Scientist: The target is a LysR family transcriptional regulator from Pseudomonadota, possibly just one domain of it: MPASRIPSLNWLRVFEAAAQTESFARAAERLNMSAAAVSQQIKALESHLGRELFTREAKRVVLTEVGRSFLPAVQQSLYSVETTAAALFGTR

The starting nanobody, numbered sequentially along its chain, is: QVQLQESGGGLVQAGGSLRLSCAASRSVITFLLENWYRQPPGMQRELVATINIADNTKYADSVKGRFTISRDRARNTVYLQMNSLKPEDTGVYYCNAIRRDFITSEDYDYWGQGTQVTVSS

Backbone model:
């Protein structure tokens, strides 16, 4: 069953950063956000998708199997938008 | 921080097969591109095969139909299946991966140490 709509790009950026750093706190530092804001946006994304993308085991954030499967699609989408915008509008 | 480790090289007779593997040291890293290059004796390193983040593949003309690049995301490993090997395929094979930092939009280039493939006639 396909998702009913595309999630917010801000949620996807936060998801990618949290996945890459394996920590909501470290993602928050990298994104210049509070840790609470990161947690809220991940929760919003998970609520939108109807599935958890992370588990909070011990003292670290770990991708679920679904989260691990979703990450490449998120990264490809972010890359495609970024590179196409650069090509069309000449930013570097 | 990311390390790539090739394996599977060796000596093989012409017409034979080898399967190369490239394992990445971190399981959560997704690469924009993963490549196999080779460096024949006394020649420049050349691109052999590419797989991108969407699983699209491209091959050098010299290996089309004989080599197949594939990926196991769960094991964070990329493979190069090499069939119908020729003496001209002899060289050091390197895996290469491009990672993007999506916060800074910077790309990072990672290389393995290389594995020798020798195809005897």
């Amino acid at each position: 069953m396909p998702a009913s709509r595309i999630p917010s790009l801000n949620w996807l950026r936060v998801f990618e950063a949290a996945a890459q750093t394996e920590s909501f706190a470290r993602a928050a530092e990298r994104l210049n956000m509070s840790a609470a804001a990161v947690s809220q946006q991940i929760k919003a994304l998970e609520s939108h998708l109807g599935r958890e993308l992370f588990t909070r085991e011990a003292k670290r954030v770990v991708l679920t199997e679904v989260g691990r499967s979703f990450l490449p699609a998120v990264q490809q989408s972010l890359y495609s938008v970024e590179t196409t915008a650069a090509a069309l509008f000449g930013t570097r | 921080q990311v390390q790539l480790q090739e394996s599977g090289g060796g000596l093989v007779q012409a017409g034979g097969s080898l399967r190369l593997s490239c394992a990445a040291s971190r399981s959560v890293i997704t690469f924009l591109l993963e490549n196999w290059y080779r460096q024949p004796p006394g020649m420049q390193r050349e691109l052999v095969a590419t797989i991108n983040i969407a699983d699209n593949t491209k091959y050098a003309d010299s290996v089309k139909g004989r080599f197949t690049i594939s990926r196991d995301r769960a094991r964070n490993t990329v493979y190069l299946q090499m069939n119908s090997l020729k003496p001209e395929d002899t060289g050091v094979y390197y895996c290469n991966a491009i990672r993007r930092d999506f916060i800074t939009s910077e790309d990072y280039d990672y290389w393995g140490q290389g594995t020798q493939v020798t195809v005897s006639s």

Colleague: All the structures and changes in binding here are predictions, not measurements.

Scientist: Would R100K/F102Y, both in the nanobody's CDR3, be considered an affinity-maturing change?

Colleague: No, it is predicted to erode affinity severely. In the starting design, our baseline, R100 lies against target Y79 and forms a salt bridge with E82, while F102 nestles among target E16, Q75, L78 and Y79. Both substitutions are conservative, yet the variant cannot be placed reliably, so its new contacts are unknown.

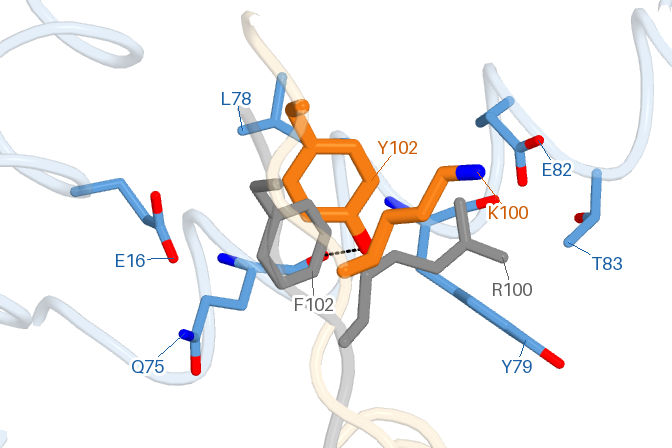
R100K/F102Y near target Q75, L78, Y79 and E82, with old side chains gray, new ones orange and target residues blue. Dashes in these pictures mark polar contacts in a single prediction; the text follows the consensus of the predictions, so the two can differ.

Scientist: Does the T30S/F102Q variant outperform the baseline at binding?

Colleague: No, it is predicted to underperform badly. T30, in CDR1, touches target P72 and hydrogen-bonds to Q75. Serine keeps the hydroxyl but drops a methyl, and glutamine replaces the ring at 102 with a flexible, polar chain. No dependable structure emerges, though lost nonpolar contact is a plausible cause.

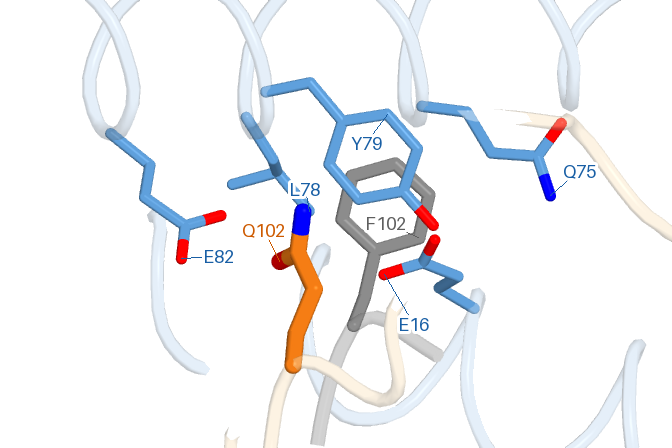
F102Q beside target E16, Q75, L78 and Y79.

Scientist: How would you categorise F102L/T104S: affinity-enhancing, affinity-reducing or affinity-neutral?

Colleague: Affinity-reducing, in the prediction. The binding mode is again uncertain. T104, in CDR3, only grazes target R30, so I suspect position 102. Leucine is hydrophobic, but may not fill the space against target L78 and Y79 as a flat ring does.

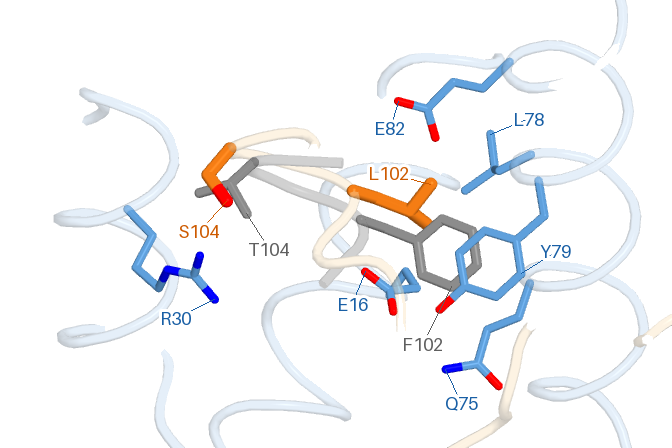
F102L/T104S with target R30, Q75, L78 and Y79.

Scientist: Might the R26E/D101R variant be expected to bind the target more poorly?

Colleague: Yes, much poorer binding is expected. R26, in CDR1, merely brushes target Q20 and E22, but D101, in CDR3, forms a salt bridge with target R30. Arginine there would set positive against positive. That is an inference, since the variant's position is unresolved.

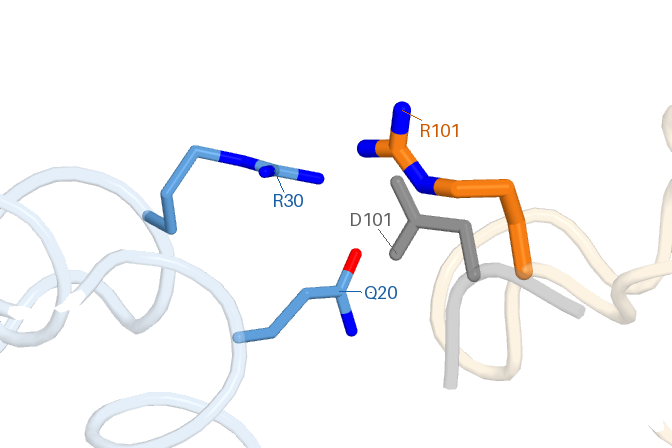
D101R near target Q20 and R30, with the variant laid onto the baseline's pose.

Scientist: Would R26S/R100L make the binder better?

Colleague: Probably not; it looks far worse in the prediction, with no trustworthy placement. R26 has little contact to lose. Leucine at 100 might still lean on target Y79, but it has no polar group to offer E82.

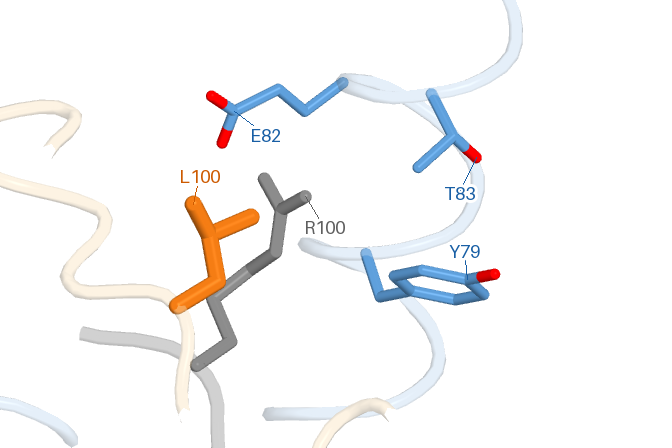
R100L beside target Y79, E82 and T83.

Scientist: Does S27E/I53N count as affinity maturation?

Colleague: Yes, it is predicted to mature affinity, and it becomes the baseline. In CDR1, S27 hardly reaches target R68, whereas the longer, negative glutamate forms a salt bridge with it. In CDR2, I53 rests against target P72, Q75 and Q76; asparagine stays against P72 and Q76 and hydrogen-bonds to both glutamines. Meanwhile the binder's T30 leaves target Q75 for Q20. Either substitution could be behind the gain.

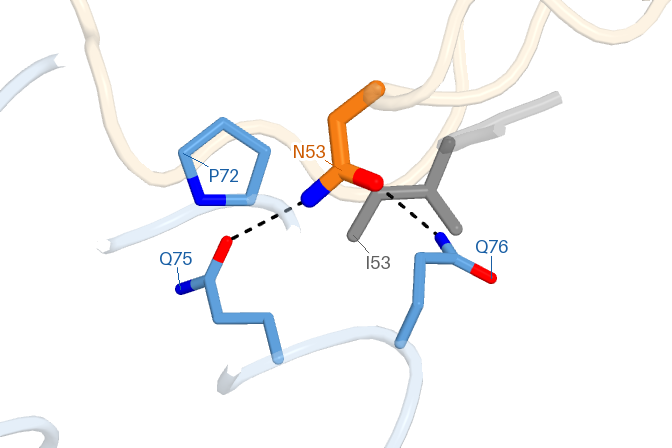
I53N with target P72, Q75 and Q76.

Scientist: Does T30N/A54L outperform this baseline?

Colleague: Yes, it is predicted to outperform it, and both substitutions carry forward. Where T30 simply touches target Q20, asparagine adds a hydrogen bond, amide to amide. In CDR2, A54 scarcely meets target Q76, while the larger leucine covers P72, A73 and Q76. A polar pairing and a hydrophobic patch arrive together, so they share the credit.

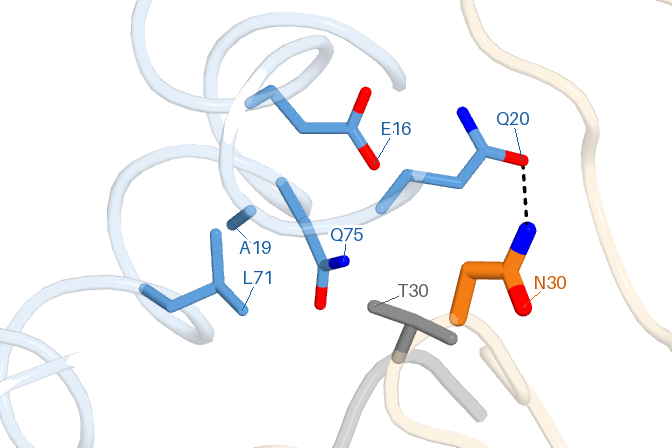
T30N among target A19, Q20, L71 and Q75.

Scientist: Is N30L/S105F affinity-enhancing, affinity-reducing or affinity-neutral?

Colleague: It is computed to be affinity-reducing. Leucine still touches target Q20, and phenylalanine at 105, in CDR3, touches target E82, but the hydrogen bonds that N30 and S105 make to them are gone. The binder's I29 also loses its contact with target A19 and its backbone hydrogen bond to Q75. Nonpolar bulk seems a poor exchange here.

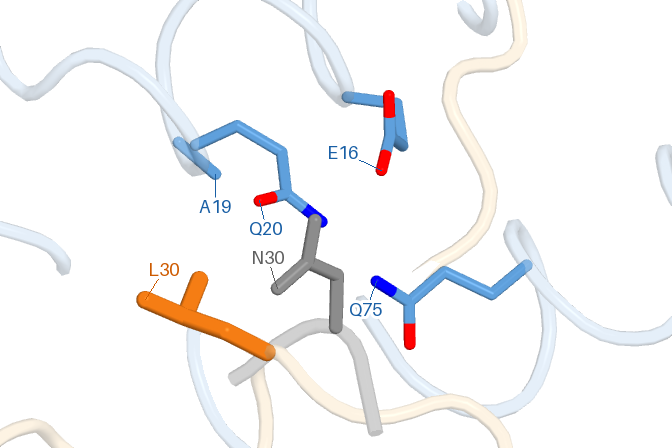
N30L near target A19, Q20 and Q75.

Scientist: Should we expect N53Y/F102T to bind more poorly?

Colleague: Yes, far poorer binding is expected. Tyrosine puts a large ring where N53 hydrogen-bonds to target Q75 and Q76, and threonine leaves a short stub where F102 meets target L78 and Y79. One site may be crowded and the other underfilled, but the modelled complex is too uncertain to tell.

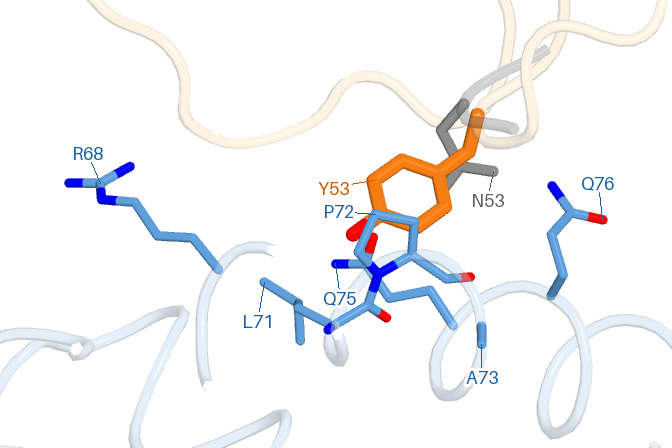
N53Y near target P72, Q75 and Q76, with the variant laid onto the baseline's pose.

Scientist: Would I103Y/S105M improve the binder?

Colleague: Probably not; predicted binding looks much worse. I103, in CDR3, fits against target A17, R30 and L31, and tyrosine keeps only R30, suggesting that a bulky ring suits this largely nonpolar spot poorly. Methionine touches target E82 without serine's hydrogen bond. A new backbone hydrogen bond from the binder's L32 to target Q76 does not compensate.

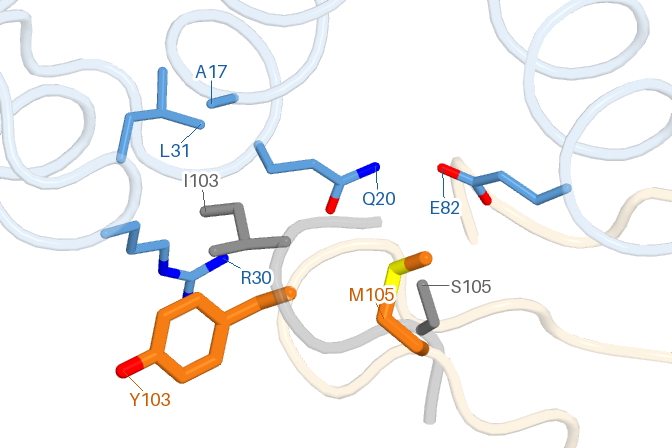
I103Y/S105M with target A17, R30, L31 and E82.

Scientist: Would N30T/N53I be an affinity-maturing change?

Colleague: No, restoring these starting residues is predicted to erode affinity. Threonine hydrogen-bonds to target Q75 instead of Q20, and isoleucine lies against target P72, Q75 and Q76 without asparagine's hydrogen bonds. The binder's E27 loses its salt bridge to target R68, and its I29 loses hold of target L71 and Q75. The asparagines may therefore help seat CDR1 as a whole.

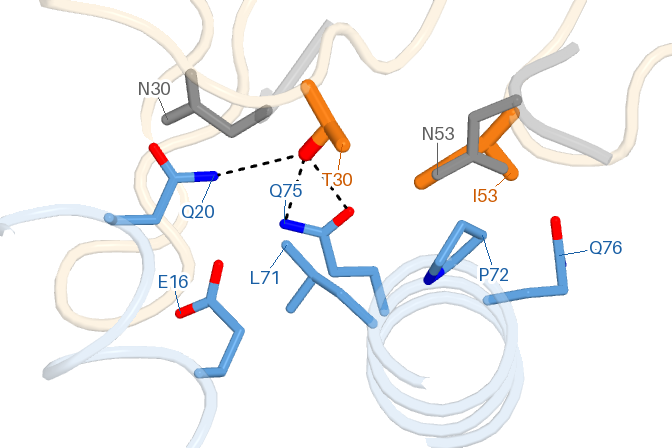
N30T/N53I with target Q20, P72, Q75 and Q76.

Scientist: Does L54I/R100K beat the baseline at binding?

Colleague: No, it underperforms by a wide margin in the prediction. Isoleucine branches closer to the backbone than leucine and keeps target P72 while losing A73 and Q76. Lysine preserves the salt bridge to target E82 but loses arginine's contact with Y79. Keeping the charge and hydrophobicity is apparently not enough when the shapes change.

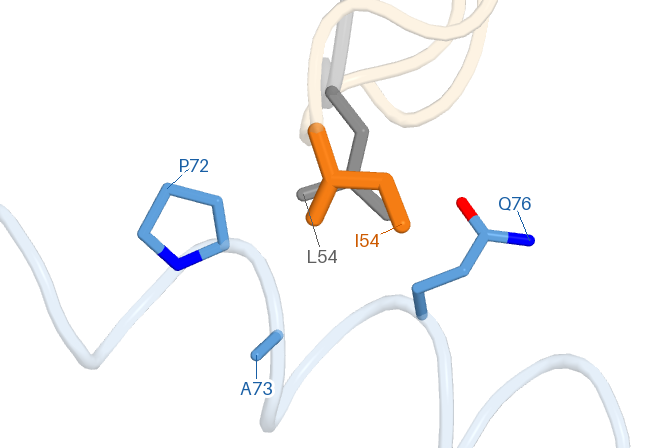
L54I beside target P72, A73 and Q76.

Scientist: Which category fits L32N/F102Y: enhancing, reducing or neutral?

Colleague: Strongly affinity-reducing, as modelled. L32, in CDR1, and F102 both lie against target Y79. Asparagine makes the former polar, and tyrosine adds a hydroxyl that the site around the latter may not accommodate. With no reliable structure, I cannot divide the blame.

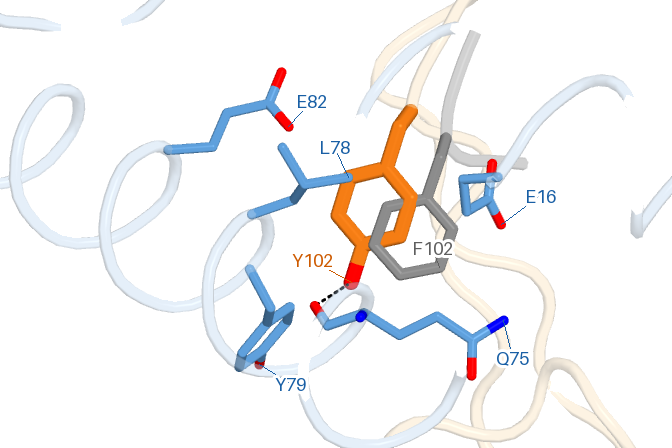
F102Y among target E16, Q75, L78 and Y79.

Scientist: Might N30D/R99Y bind the target more poorly?

Colleague: Yes, poorer binding is expected. R99, in CDR3, has no stable contact in this baseline, and tyrosine there touches and hydrogen-bonds to target Q20. But aspartate at 30 only skims target Q20, L71 and Q75, and the binder's I29 again lets go of target A19 and Q75. Aspartate lacks asparagine's hydrogen-bond donor, which may matter, or the tyrosine may compete for Q20.

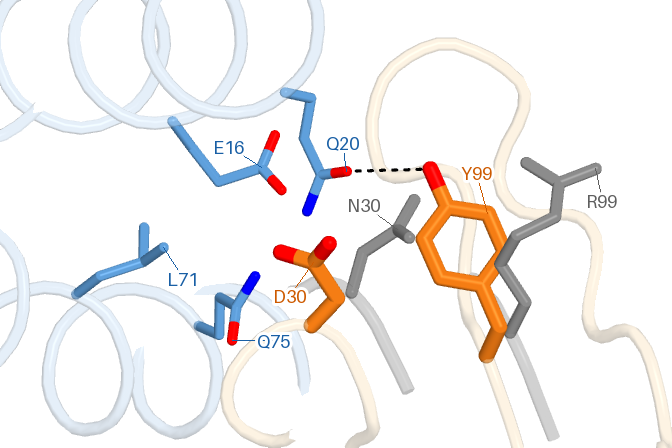
N30D/R99Y near target Q20, L71 and Q75.

Scientist: Would L54A/R100Y make for a better binder?

Colleague: Probably not; it is predicted to be far worse, and where it sits is unclear. Alanine removes most of the side chain covering target P72, A73 and Q76. Tyrosine gives up the salt bridge to target E82 and may be an awkward fit beside Y79.

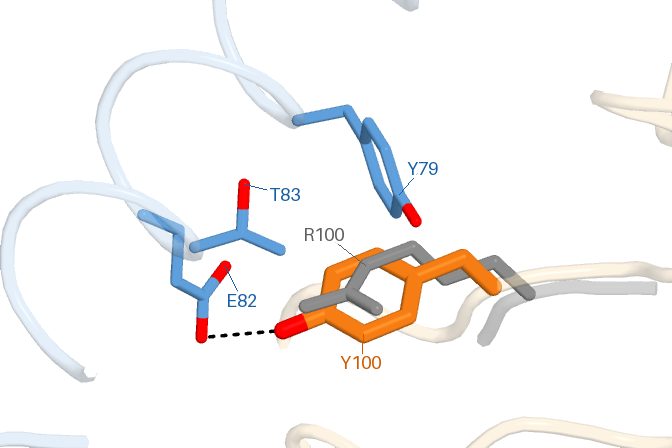
R100Y beside target Y79, E82 and T83.

Scientist: Would you consider L32M/R100H affinity-maturing?

Colleague: Yes, it is predicted to mature affinity, and it is the new baseline. L32 contacts only target Y79, while the longer, flexible methionine also reaches Q75 and Q76. Histidine keeps the contact with target Y79 and lies against E82, with a hydrogen bond replacing the salt bridge. So that salt bridge is dispensable here. Of the residues tried at 100, only arginine and histidine are seen engaging both partners, although methionine could account for the gain.

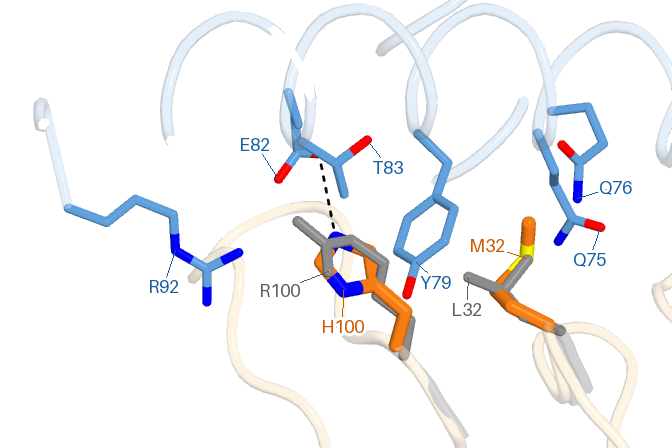
L32M/R100H with target Q75, Q76, Y79 and E82.

Scientist: Does the N53I/D101I variant outperform that baseline?

Colleague: No, it is predicted to underperform greatly. Isoleucine at 101 loses the salt bridge to target R30 and finds no lasting contact. Isoleucine at 53 trades a hydrogen bond to target Q75 for nonpolar contact with P72, Q75 and Q76. The binder's N30 picks up target Q75, but the E27 salt bridge and I29 backbone hydrogen bond disappear, as in the other round that restores I53.

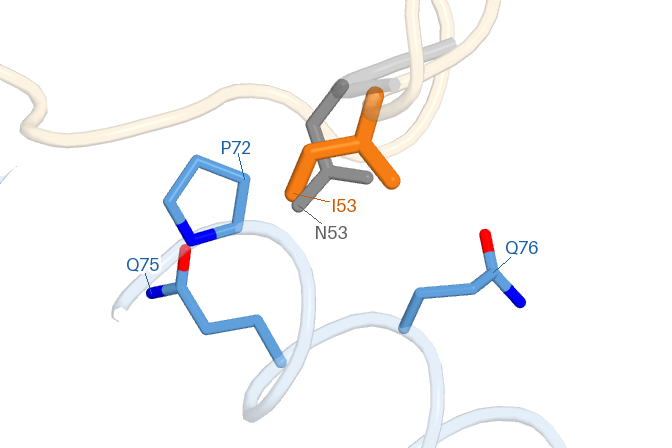
N53I against target P72, Q75 and Q76.

Scientist: How would you categorise L54T/F102N?

Colleague: Affinity-reducing, with a large predicted loss. Threonine keeps the contacts that L54 makes in this baseline, with target P72 and Q76. Asparagine, however, only grazes target E16, Q75, L78 and Y79, where phenylalanine fits closely. That points to the missing ring as the likelier cause.

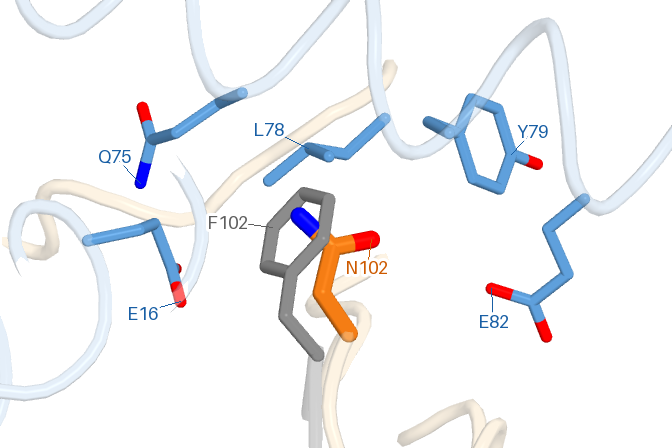
F102N among target E16, Q75, L78 and Y79.

Scientist: Which design comes out best overall?

Colleague: The one carrying S27E/T30N/L32M/I53N/A54L/R100H. It is predicted to bind far better than the start, with a confidently modelled interface: QVQLQESGGGLVQAGGSLRLSCAASREVINFMLENWYRQPPGMQRELVATINNLDNTKYADSVKGRFTISRDRARNTVYLQMNSLKPEDTGVYYCNAIRHDFITSEDYDYWGQGTQVTVSS

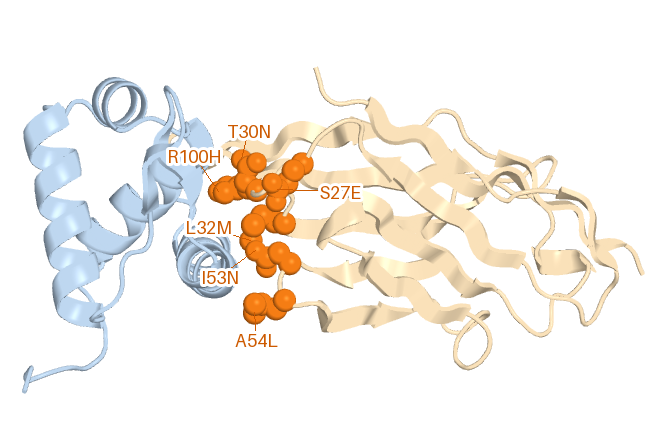
The whole final complex, with the target pale blue, the binder pale orange and side chains that differ from the start as orange spheres.

Scientist: What does this target want from a binder?

Colleague: The predictions favor nonpolar side chains fitted closely to its helices, with polar partners around them. In CDR3, that means F102 against target L78 and Y79, and I103 against target A17, R30 and L31. Alongside them, acidic D101 pairs with target R30, S105 hydrogen-bonds to target E82, and histidine, or arginine, at 100 spans target Y79 and E82.

In CDR1, they favor acidic E27 for target R68, the neutral amide of N30 for target Q20, and flexible M32 across target Q75, Q76 and Y79. The binder's I29 rests against target A19, Q20 and L71, with its backbone bonded to Q75. In CDR2, they favor N53 for hydrogen bonding to target Q75, and L54 to cover P72 and Q76.

Because substitutions come in pairs, individual effects remain inferences. Still, the predictions argue against replacing F102, even with tyrosine or leucine, removing the negative charge at 101, putting a bulky ring at 103, or using lysine, leucine or tyrosine at 100. They also disfavor trading the hydrogen bonds at 30, 53 and 105 for nonpolar bulk.